# Editing a nanobody against protein-L-isoaspartate(D-aspartate) O-methyltransferase

The target was protein-L-isoaspartate(D-aspartate) O-methyltransferase from *Geodia barretti*, and the binder was a nanobody, each numbered sequentially along its chain.

Target sequence: MMAIMAEQLHLEPGCRVLEIGSGTGYNAAILAHIVGDSGGVITVDIDQDIVDEASGNLSKAGDGDVEVVRGDGFEGFSAGQPYDRIMVTVGARDVSPHWVEQLKNGGIMVVPLWFKGFNLSVALEKRDGRP

Starting nanobody, the first template: EVQLVESGGGLVQPGGSLRLSCAASGSTSNIRNMAWYRQAPGKGRELVAGISRSGRTTYADSVKGRFTISRDNAKNTLYLQMNSLRPEDTAVYYCAFVLIDPVPSGLYLYWGQGTLVTVSS

Co-folded model of the target and the binder:
Amino acid sequence: MMAIMAEQLHLEPGCRVLEIGSGTGYNAAILAHIVGDSGGVITVDIDQDIVDEASGNLSKAGDGDVEVVRGDGFEGFSAGQPYDRIMVTVGARDVSPHWVEQLKNGGIMVVPLWFKGFNLSVALEKRDGRP
Amino acid sequence: EVQLVESGGGLVQPGGSLRLSCAASGSTSNIRNMAWYRQAPGKGRELVAGISRSGRTTYADSVKGRFTISRDNAKNTLYLQMNSLRPEDTAVYYCAFVLIDPVPSGLYLYWGQGTLVTVSS
């Protein structure tokens, strides 16, 4: 997964991170090493075959504490909320209101969005307070 | 910059209906989601309903079948039709818009001021 998106998240040791789109598990493993034992990573994919592959790869890599969940990524993963960081690794047209709900106040999410002919990796910092 | 103003809240009896409106001023051409959230005393803001720029809707389980989200693109207005209201629906309701801005490149979350809905006999 792109180092640019990980940098945009401002990842810190101890963060709880939700990844939307598991792939092979490679990015989840990187996130897990950045946040360390005091943090946590949950990765969600809708495709059971992808979940199985990611789980197996993470176990082989020694990252078996990463939680791999089958589900609709648009809905995030409410059982693990709230998150310090949300990383969307699949193409998106819109920002899910579920992701906004599940992100902590002051949390950051990064979403790859198509905008005027470009695929942009854009960050949102959640602020629930008044001006 | 975008400003959001909610209206339509009030006191209503259980089983009653209200229609909330959220008027947006400013540029909204780069919308990536619009939603209603609610916050009861001592709780966080929970999602009520959302509608994407393509018209895809989502609802919290607690309001499915009773609430309907809609939008009027010409008026830059988001609506929430609330039917069969219950005491547990009592909360301050906030509209929220997520927009993309290319300079500086980022996503921006805007909240309205909130409108109080009280459901009480």

Structures and outcomes alike were computed, not measured: each effect came from comparing the interface scores a structure prediction model gave to variant and template.

## 1. T58→M + L107→P + L109→F

The first variant combined T58→M in CDR2 with L107→P and L109→F in CDR3, and it was a large predicted loss. In the template, the binder's T58 packed on target F74 and P97 and hydrogen-bonded to H98. L107 sat among V95, V111, L113, V122, A123 and L124, pairing backbone to backbone with A123, while L109 lay against V100 and K126. The model could not place the variant with confidence, so there were no new contacts to read. One likely contributor was proline, whose backbone is poorly suited to that kind of pairing. The template stayed as it was.

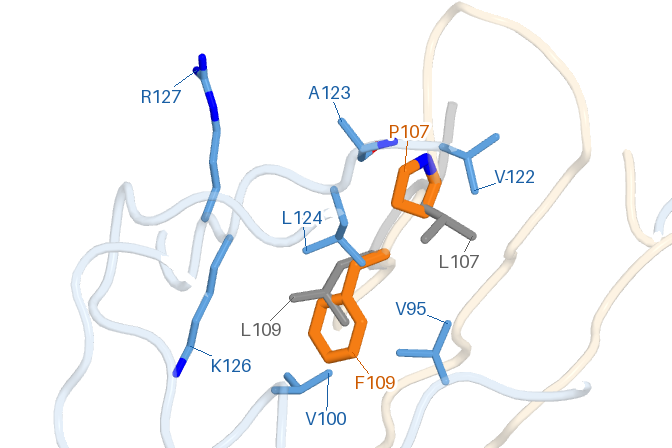
Close-up of L107→P and L109→F laid onto the template's pose, with the old side chains gray, the new ones orange and target residues including V100, A123 and K126 blue. Only one of the repeated predictions is pictured each time, with dashes for its possible hydrogen bonds; the text goes by what most predictions agree on, which may be fewer bonds.

## 2. A35→W + R56→W

Next came two tryptophans, A35→W in CDR1 and R56→W in CDR2. This variant was far inferior to the template by the score. The binder's A35 had only grazed target P97, and R56 had packed on F74. Again the predicted placement was too uncertain to interpret. Tryptophan is much larger than alanine, so crowding at position 35 is a reasonable inference, though R56→W changed at the same time. The template was kept.

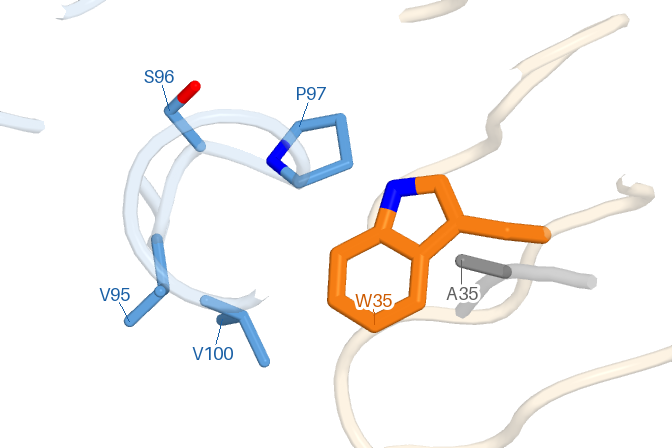
Close-up of A35→W, with target residues V95, S96, P97 and V100.

## 3. N33→K + T58→F

With N33→K in CDR1 and T58→F in CDR2, predicted affinity fell sharply. N33's side chain had hydrogen-bonded to the backbone of target V95, and the residue packed on V95 and P97. T58 had combined its packing on F74 and P97 with the bond to H98. No reliable arrangement replaced these contacts. Phenylalanine has no polar side-chain group to renew the H98 bond, which may have contributed, but the two mutations were not separated. The starting design remained the template.

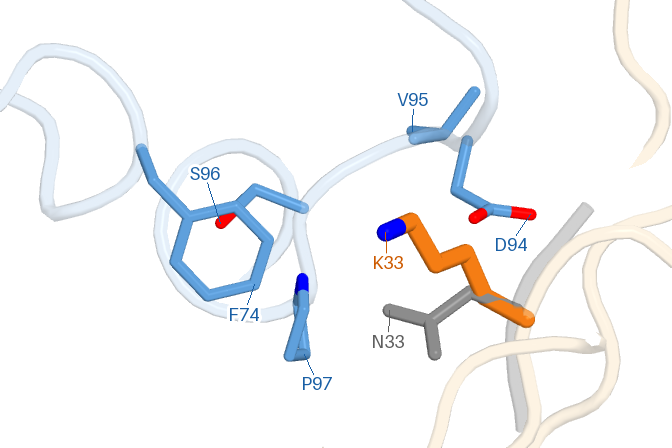
Close-up of N33→K laid onto the template's pose, with target residues including F74, D94, V95 and P97.

## 4. R32→L + N33→M + S105→N

This variant carried R32→L and N33→M in CDR1 and S105→N in CDR3, and it was expected to be a stronger binder than the template. R32 gave up packing on target D94 and L113 and hydrogen bonds with V95 and W114; L32 packed on V95 instead. M33 lost N33's bond to V95 but packed on P97 and V100, and N105 packed on L120, where S105 had made only slight contact with V122. Nearby in CDR2, S52, R53 and S54 gained hydrogen bonds to D94. Nonpolar side chains at 32 and 33 plausibly suited this largely nonpolar patch, although the gain belongs to all three mutations together. The variant became the new template.

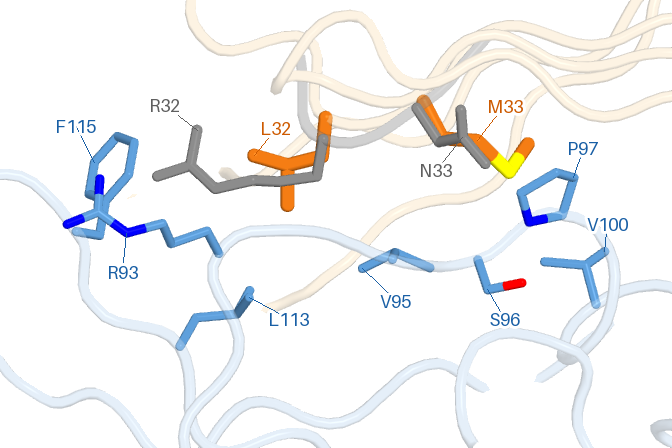
Close-up of R32→L and N33→M, with target residues including V95, P97, V100 and F115.

## 5. S54→Q + L107→V + L109→F

The next variant joined S54→Q in CDR2 to L107→V and L109→F in CDR3. It was a large predicted loss. In the template, S54 hydrogen-bonded to target D94, partly through its backbone. L107 packed on V95, V111, V122, A123 and L124 and kept its backbone pairing with A123; L109 touched V100, L124 and K126. The variant's pose was not trustworthy enough to show what replaced them. Valine is smaller than leucine and may have filled the space around 107 less well, but its share of the loss is unknown. The template from the previous section carried on.

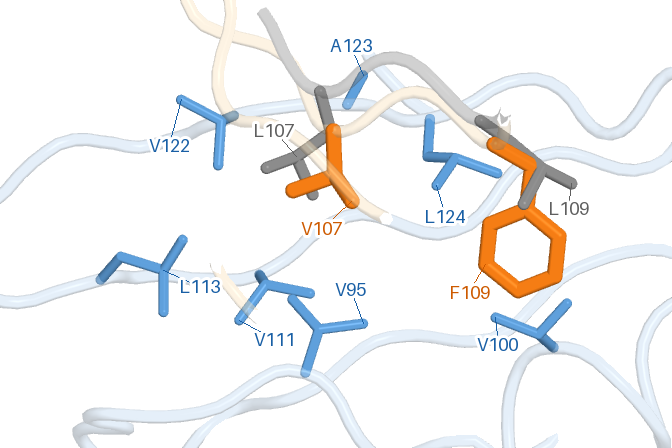
Close-up of L107→V and L109→F laid onto the template's pose, with target residues including V95, V100, V122 and L124.

## 6. G50→E + N105→R + L109→Y

Here G50→E in CDR2 was combined with N105→R and L109→Y in CDR3, and the variant was expected to be a much weaker binder. G50 had lain lightly against target P97, N105 had packed on L120, and L109 had packed on V100, L124 and K126. The model gave no dependable view of the new side chains. Glutamate put both bulk and negative charge where glycine had sat beside a proline, a plausible source of trouble, but not an isolated one. The template did not change.

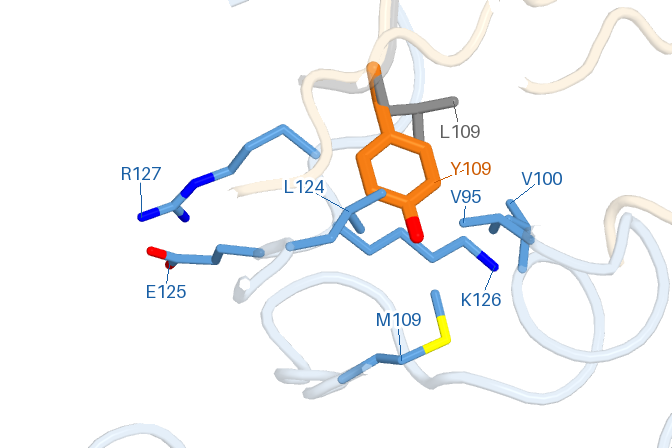
Close-up of L109→Y laid onto the template's pose, with target residues including V100, L124 and K126.

## 7. P104→K + G106→R

Two positively charged residues entered CDR3 with P104→K and G106→R, and the result was a predicted gain. Neither made a firm new contact: K104, like P104, had no lasting partner on the target, and R106 only brushed V122 and A123, as G106 had. Elsewhere, L32 gained packing on L113 and F115 and I100 on V122, while M33 lost V100 and L109 lost L124. These mixed shifts do not clearly explain the improvement. Both mutations were carried forward in a new template.

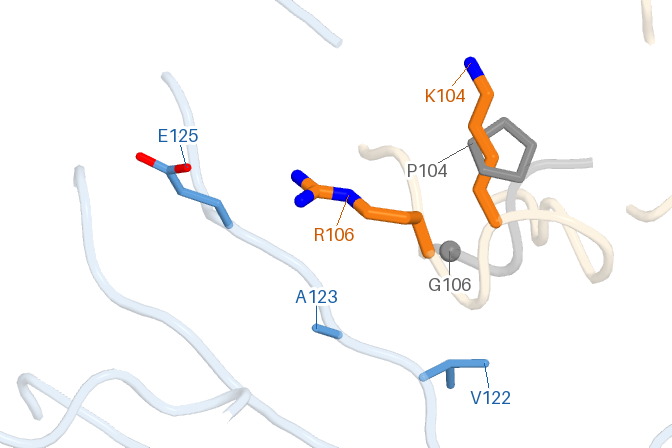
Close-up of P104→K and G106→R, with target residues V122, A123 and E125.

## 8. L107→W + Y108→F

Still in CDR3, the next variant paired L107→W with Y108→F, and it was far inferior by the score. Position 108 had no steady target contact before or after. W107 reached more of the target than L107 had, packing on V95, M109, V111, V122 and L124. Yet the backbone pairing with A123 disappeared at both 107 and 105, leaving W107's side chain bonded to the backbone of A123. The larger ring system probably disturbed that pairing, so extra packing did not compensate. The template held.

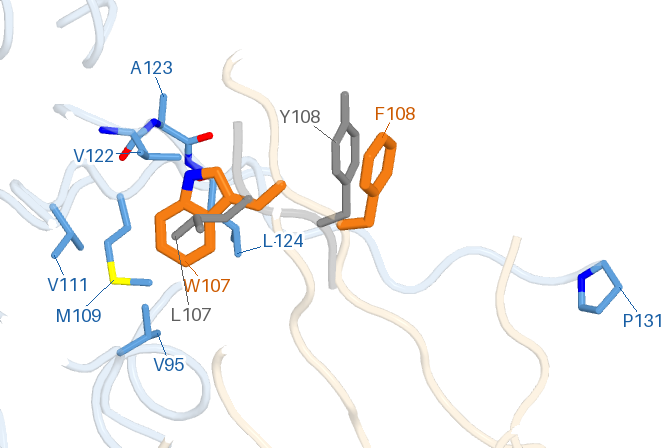
Close-up of L107→W and Y108→F, with target residues including V95, V111, A123 and L124.

## 9. N30→V + S52→Y + T58→N

Mutating N30→V in CDR1 together with S52→Y and T58→N in CDR2 gave a plain predicted loss. V30 still packed on target F115. Y52 packed on D94 and P97 but lost S52's hydrogen bond to D94. N58 kept the bond to H98 while losing the packing on F74, P97 and H98. Around them, S54 lost a hydrogen bond to D94, and R56 lost both its salt bridge with D72 and its packing on F74. The reduced polar and charged contacts offer a reasonable explanation, but not one that isolates a mutation. The template was retained.

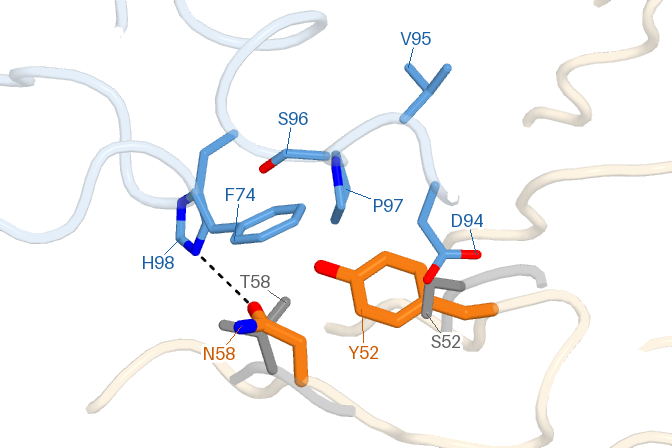
Close-up of S52→Y and T58→N, with target residues including F74, D94, P97 and H98.

## 10. M33→T + N105→R

For M33→T in CDR1 plus N105→R in CDR3, predicted affinity was essentially unchanged. T33 kept packing on target P97 and added a side-chain hydrogen bond to the backbone of V95. R105 preserved the backbone pairing with A123, a contact that does not depend directly on the side chain. V98 exchanged L124 for V95, and L107 also gained V95. The new polar bond may have balanced the loss of methionine's larger nonpolar surface. With no clear gain, the template stayed.

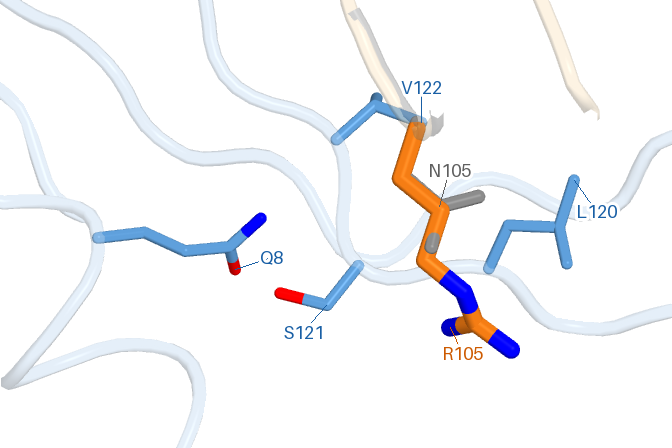
Close-up of N105→R, with target residues Q8, L120, S121 and V122.

## 11. R53→Y + Y108→L

R53→Y in CDR2 and Y108→L in CDR3 together left the variant level with the template by the score. R53's side chain had hydrogen-bonded to the backbones of target R93 and W114. Y53 instead used its backbone to bond with D94 and packed on F115, a natural partner for an aromatic ring. Position 108 remained without steady contact. S52 gained F74 and L107 gained V95, while P102 lost F115. The exchange appeared roughly balanced, and the template was not replaced.

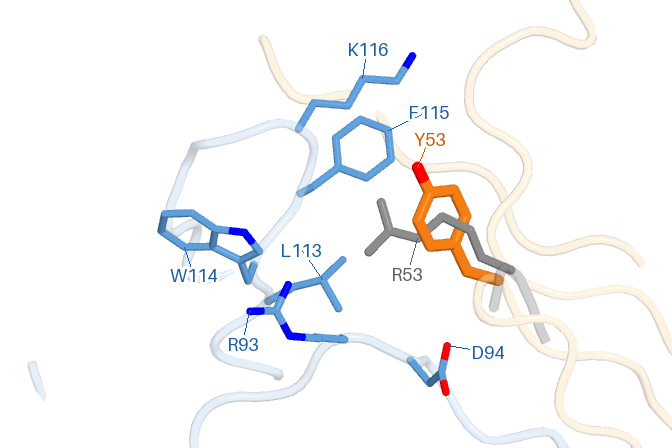
Close-up of R53→Y, with target residues including R93, D94, W114 and F115.

## 12. A35→M + R53→S + I100→T

This variant brought together A35→M in CDR1, R53→S in CDR2 and I100→T in CDR3, and it was a large predicted loss. The template's A35 skimmed P97, R53 bonded to the backbones of R93 and W114, and I100 packed on F115 and V122. The prediction did not settle on a believable new interface. Threonine is more polar than isoleucine and may have suited the nonpolar contacts at 100 less well, but three changes were entangled. The template survived.

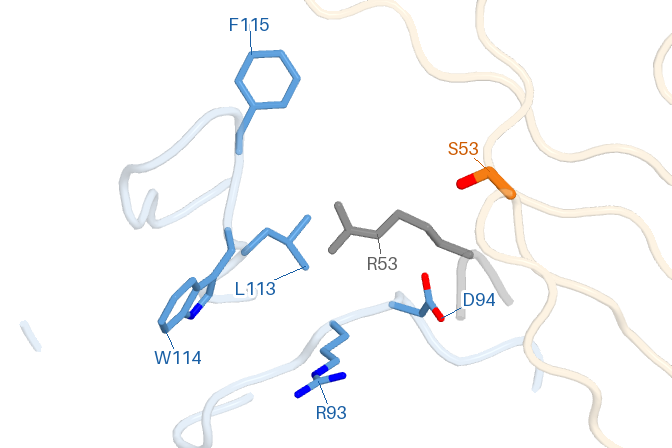
Close-up of R53→S, with target residues including R93, D94, W114 and F115.

## 13. N30→D + R53→Q

With N30→D in CDR1 and R53→Q in CDR2, there was no meaningful predicted change. D30 kept the packing on target F115 and formed a salt bridge with K116, a sensible match of opposite charges. Q53 only skimmed R93 and D94, losing R53's backbone-directed bonds, and L32 no longer packed on L113. The new charge pair may have offset those losses. The template remained in place.

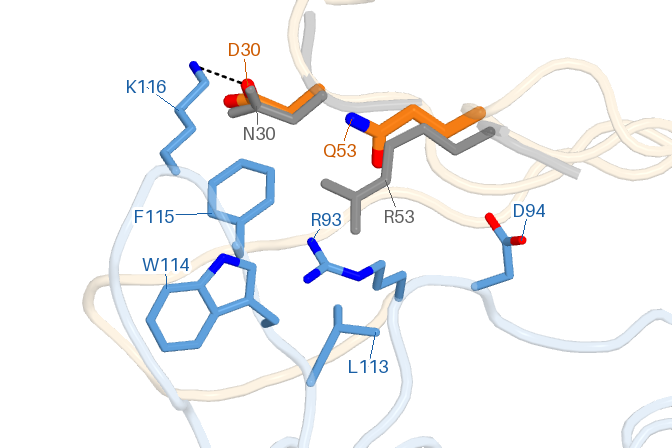
Close-up of N30→D and R53→Q, with target residues including R93, D94, F115 and K116.

## 14. S52→A + R53→K + I100→V

Combining S52→A and R53→K in CDR2 with I100→V in CDR3 produced a variant about equal to its template in predicted affinity. A52 lost the hydrogen bond to D94 but packed on F74 and D94. K53 made a backbone hydrogen bond to D94 in place of R53's side-chain bonds. V100 kept F115 and exchanged V122 for L113, while L32 gained V95. Valine's preserved nonpolar character plausibly helped position 100 tolerate the change. The template was unchanged.

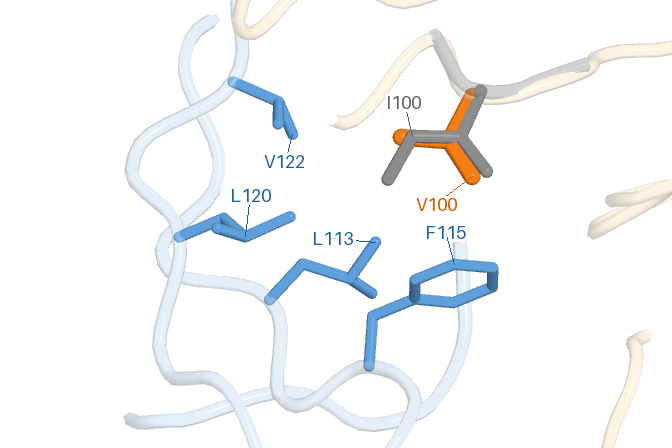
Close-up of I100→V, with target residues L113, F115, L120 and V122.

## 15. M33→I + L109→W

M33→I in CDR1 and L109→W in CDR3 made a variant expected to be a much weaker binder. I33 packed on both V95 and P97, so its own contacts did not suggest the loss. W109 kept V100 but lost K126. In the framework, Y37 lost its hydrogen bond to the backbone of P97 and its packing on V100, and L47 lost H98. Tryptophan's bulk may have disturbed these neighbors. The template was kept.

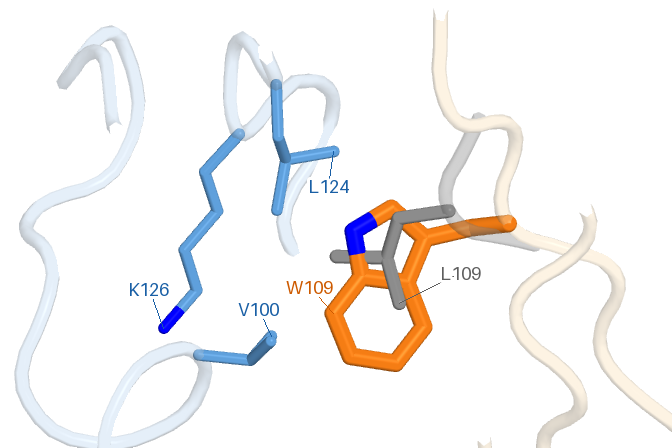
Close-up of L109→W, with target residues V100, L124 and K126.

## 16. N30→I + N105→V + Y110→K

The last variant combined N30→I in CDR1 with N105→V and Y110→K in CDR3, and predicted affinity dropped steeply. N30 had packed on target F115, N105 had paired through its backbone with A123, and Y110 had made no steady contact. Without a confident placement, the contacts could not explain the loss or assign it to one mutation. The template stood.

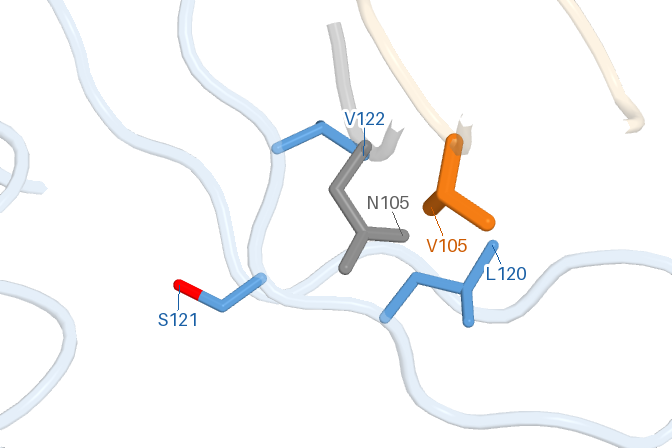
Close-up of N105→V laid onto the template's pose, with target residues L120, S121 and V122.

## What this target wants from a binder

The overall best design was therefore the template formed in section 7, carrying R32→L, N33→M, P104→K, S105→N and G106→R. It was far superior to the starting nanobody by the score.

Final sequence: EVQLVESGGGLVQPGGSLRLSCAASGSTSNILMMAWYRQAPGKGRELVAGISRSGRTTYADSVKGRFTISRDNAKNTLYLQMNSLRPEDTAVYYCAFVLIDPVKNRLYLYWGQGTLVTVSS

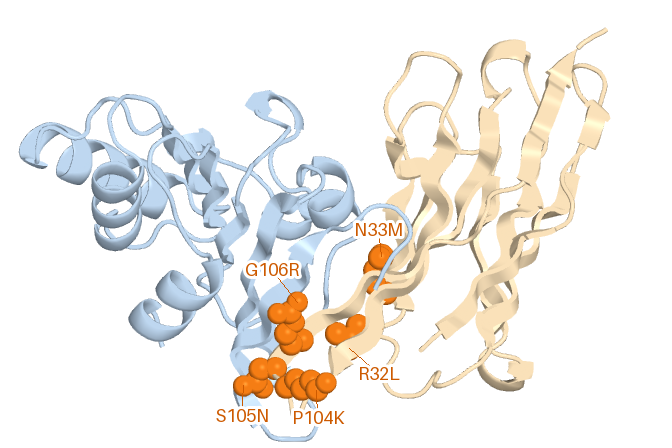
The whole final complex, with the target pale blue, the binder pale orange and the side chains that differ from the start shown as orange spheres.

The predictions favored leucine at binder positions 107 and 109. L107 joined nonpolar packing to backbone pairing with A123, and proline, valine and tryptophan there all appeared in heavily losing variants. At 109, against V100 and K126, so did phenylalanine, tyrosine and tryptophan. Companion mutations leave the exact cost of each uncertain.

In CDR1, L32 suited the nonpolar surface of L113 and F115. Position 33 accepted methionine or threonine beside P97, whereas lysine appeared only in a large loss. Small residues looked safest at 35 and 50, near P97: larger replacements came only in failed combinations.

In CDR2, the best-supported choice at 58 was threonine, which both packed and bonded with H98. S52 and S54 offered polar contacts to D94, and R56 a charge partner for D72, though S52→A was tolerated in company. Position 53 was more flexible, with tyrosine, glutamine and lysine all appearing in neutral variants.

At 100, the predictions favored a nonpolar side chain such as isoleucine or valine against F115. The lysine and arginine at 104 and 106 were worth keeping as a pair, even though their contacts did not reveal why. Above all, the predictions advised against trading the fit around 107 and 109 for sheer size.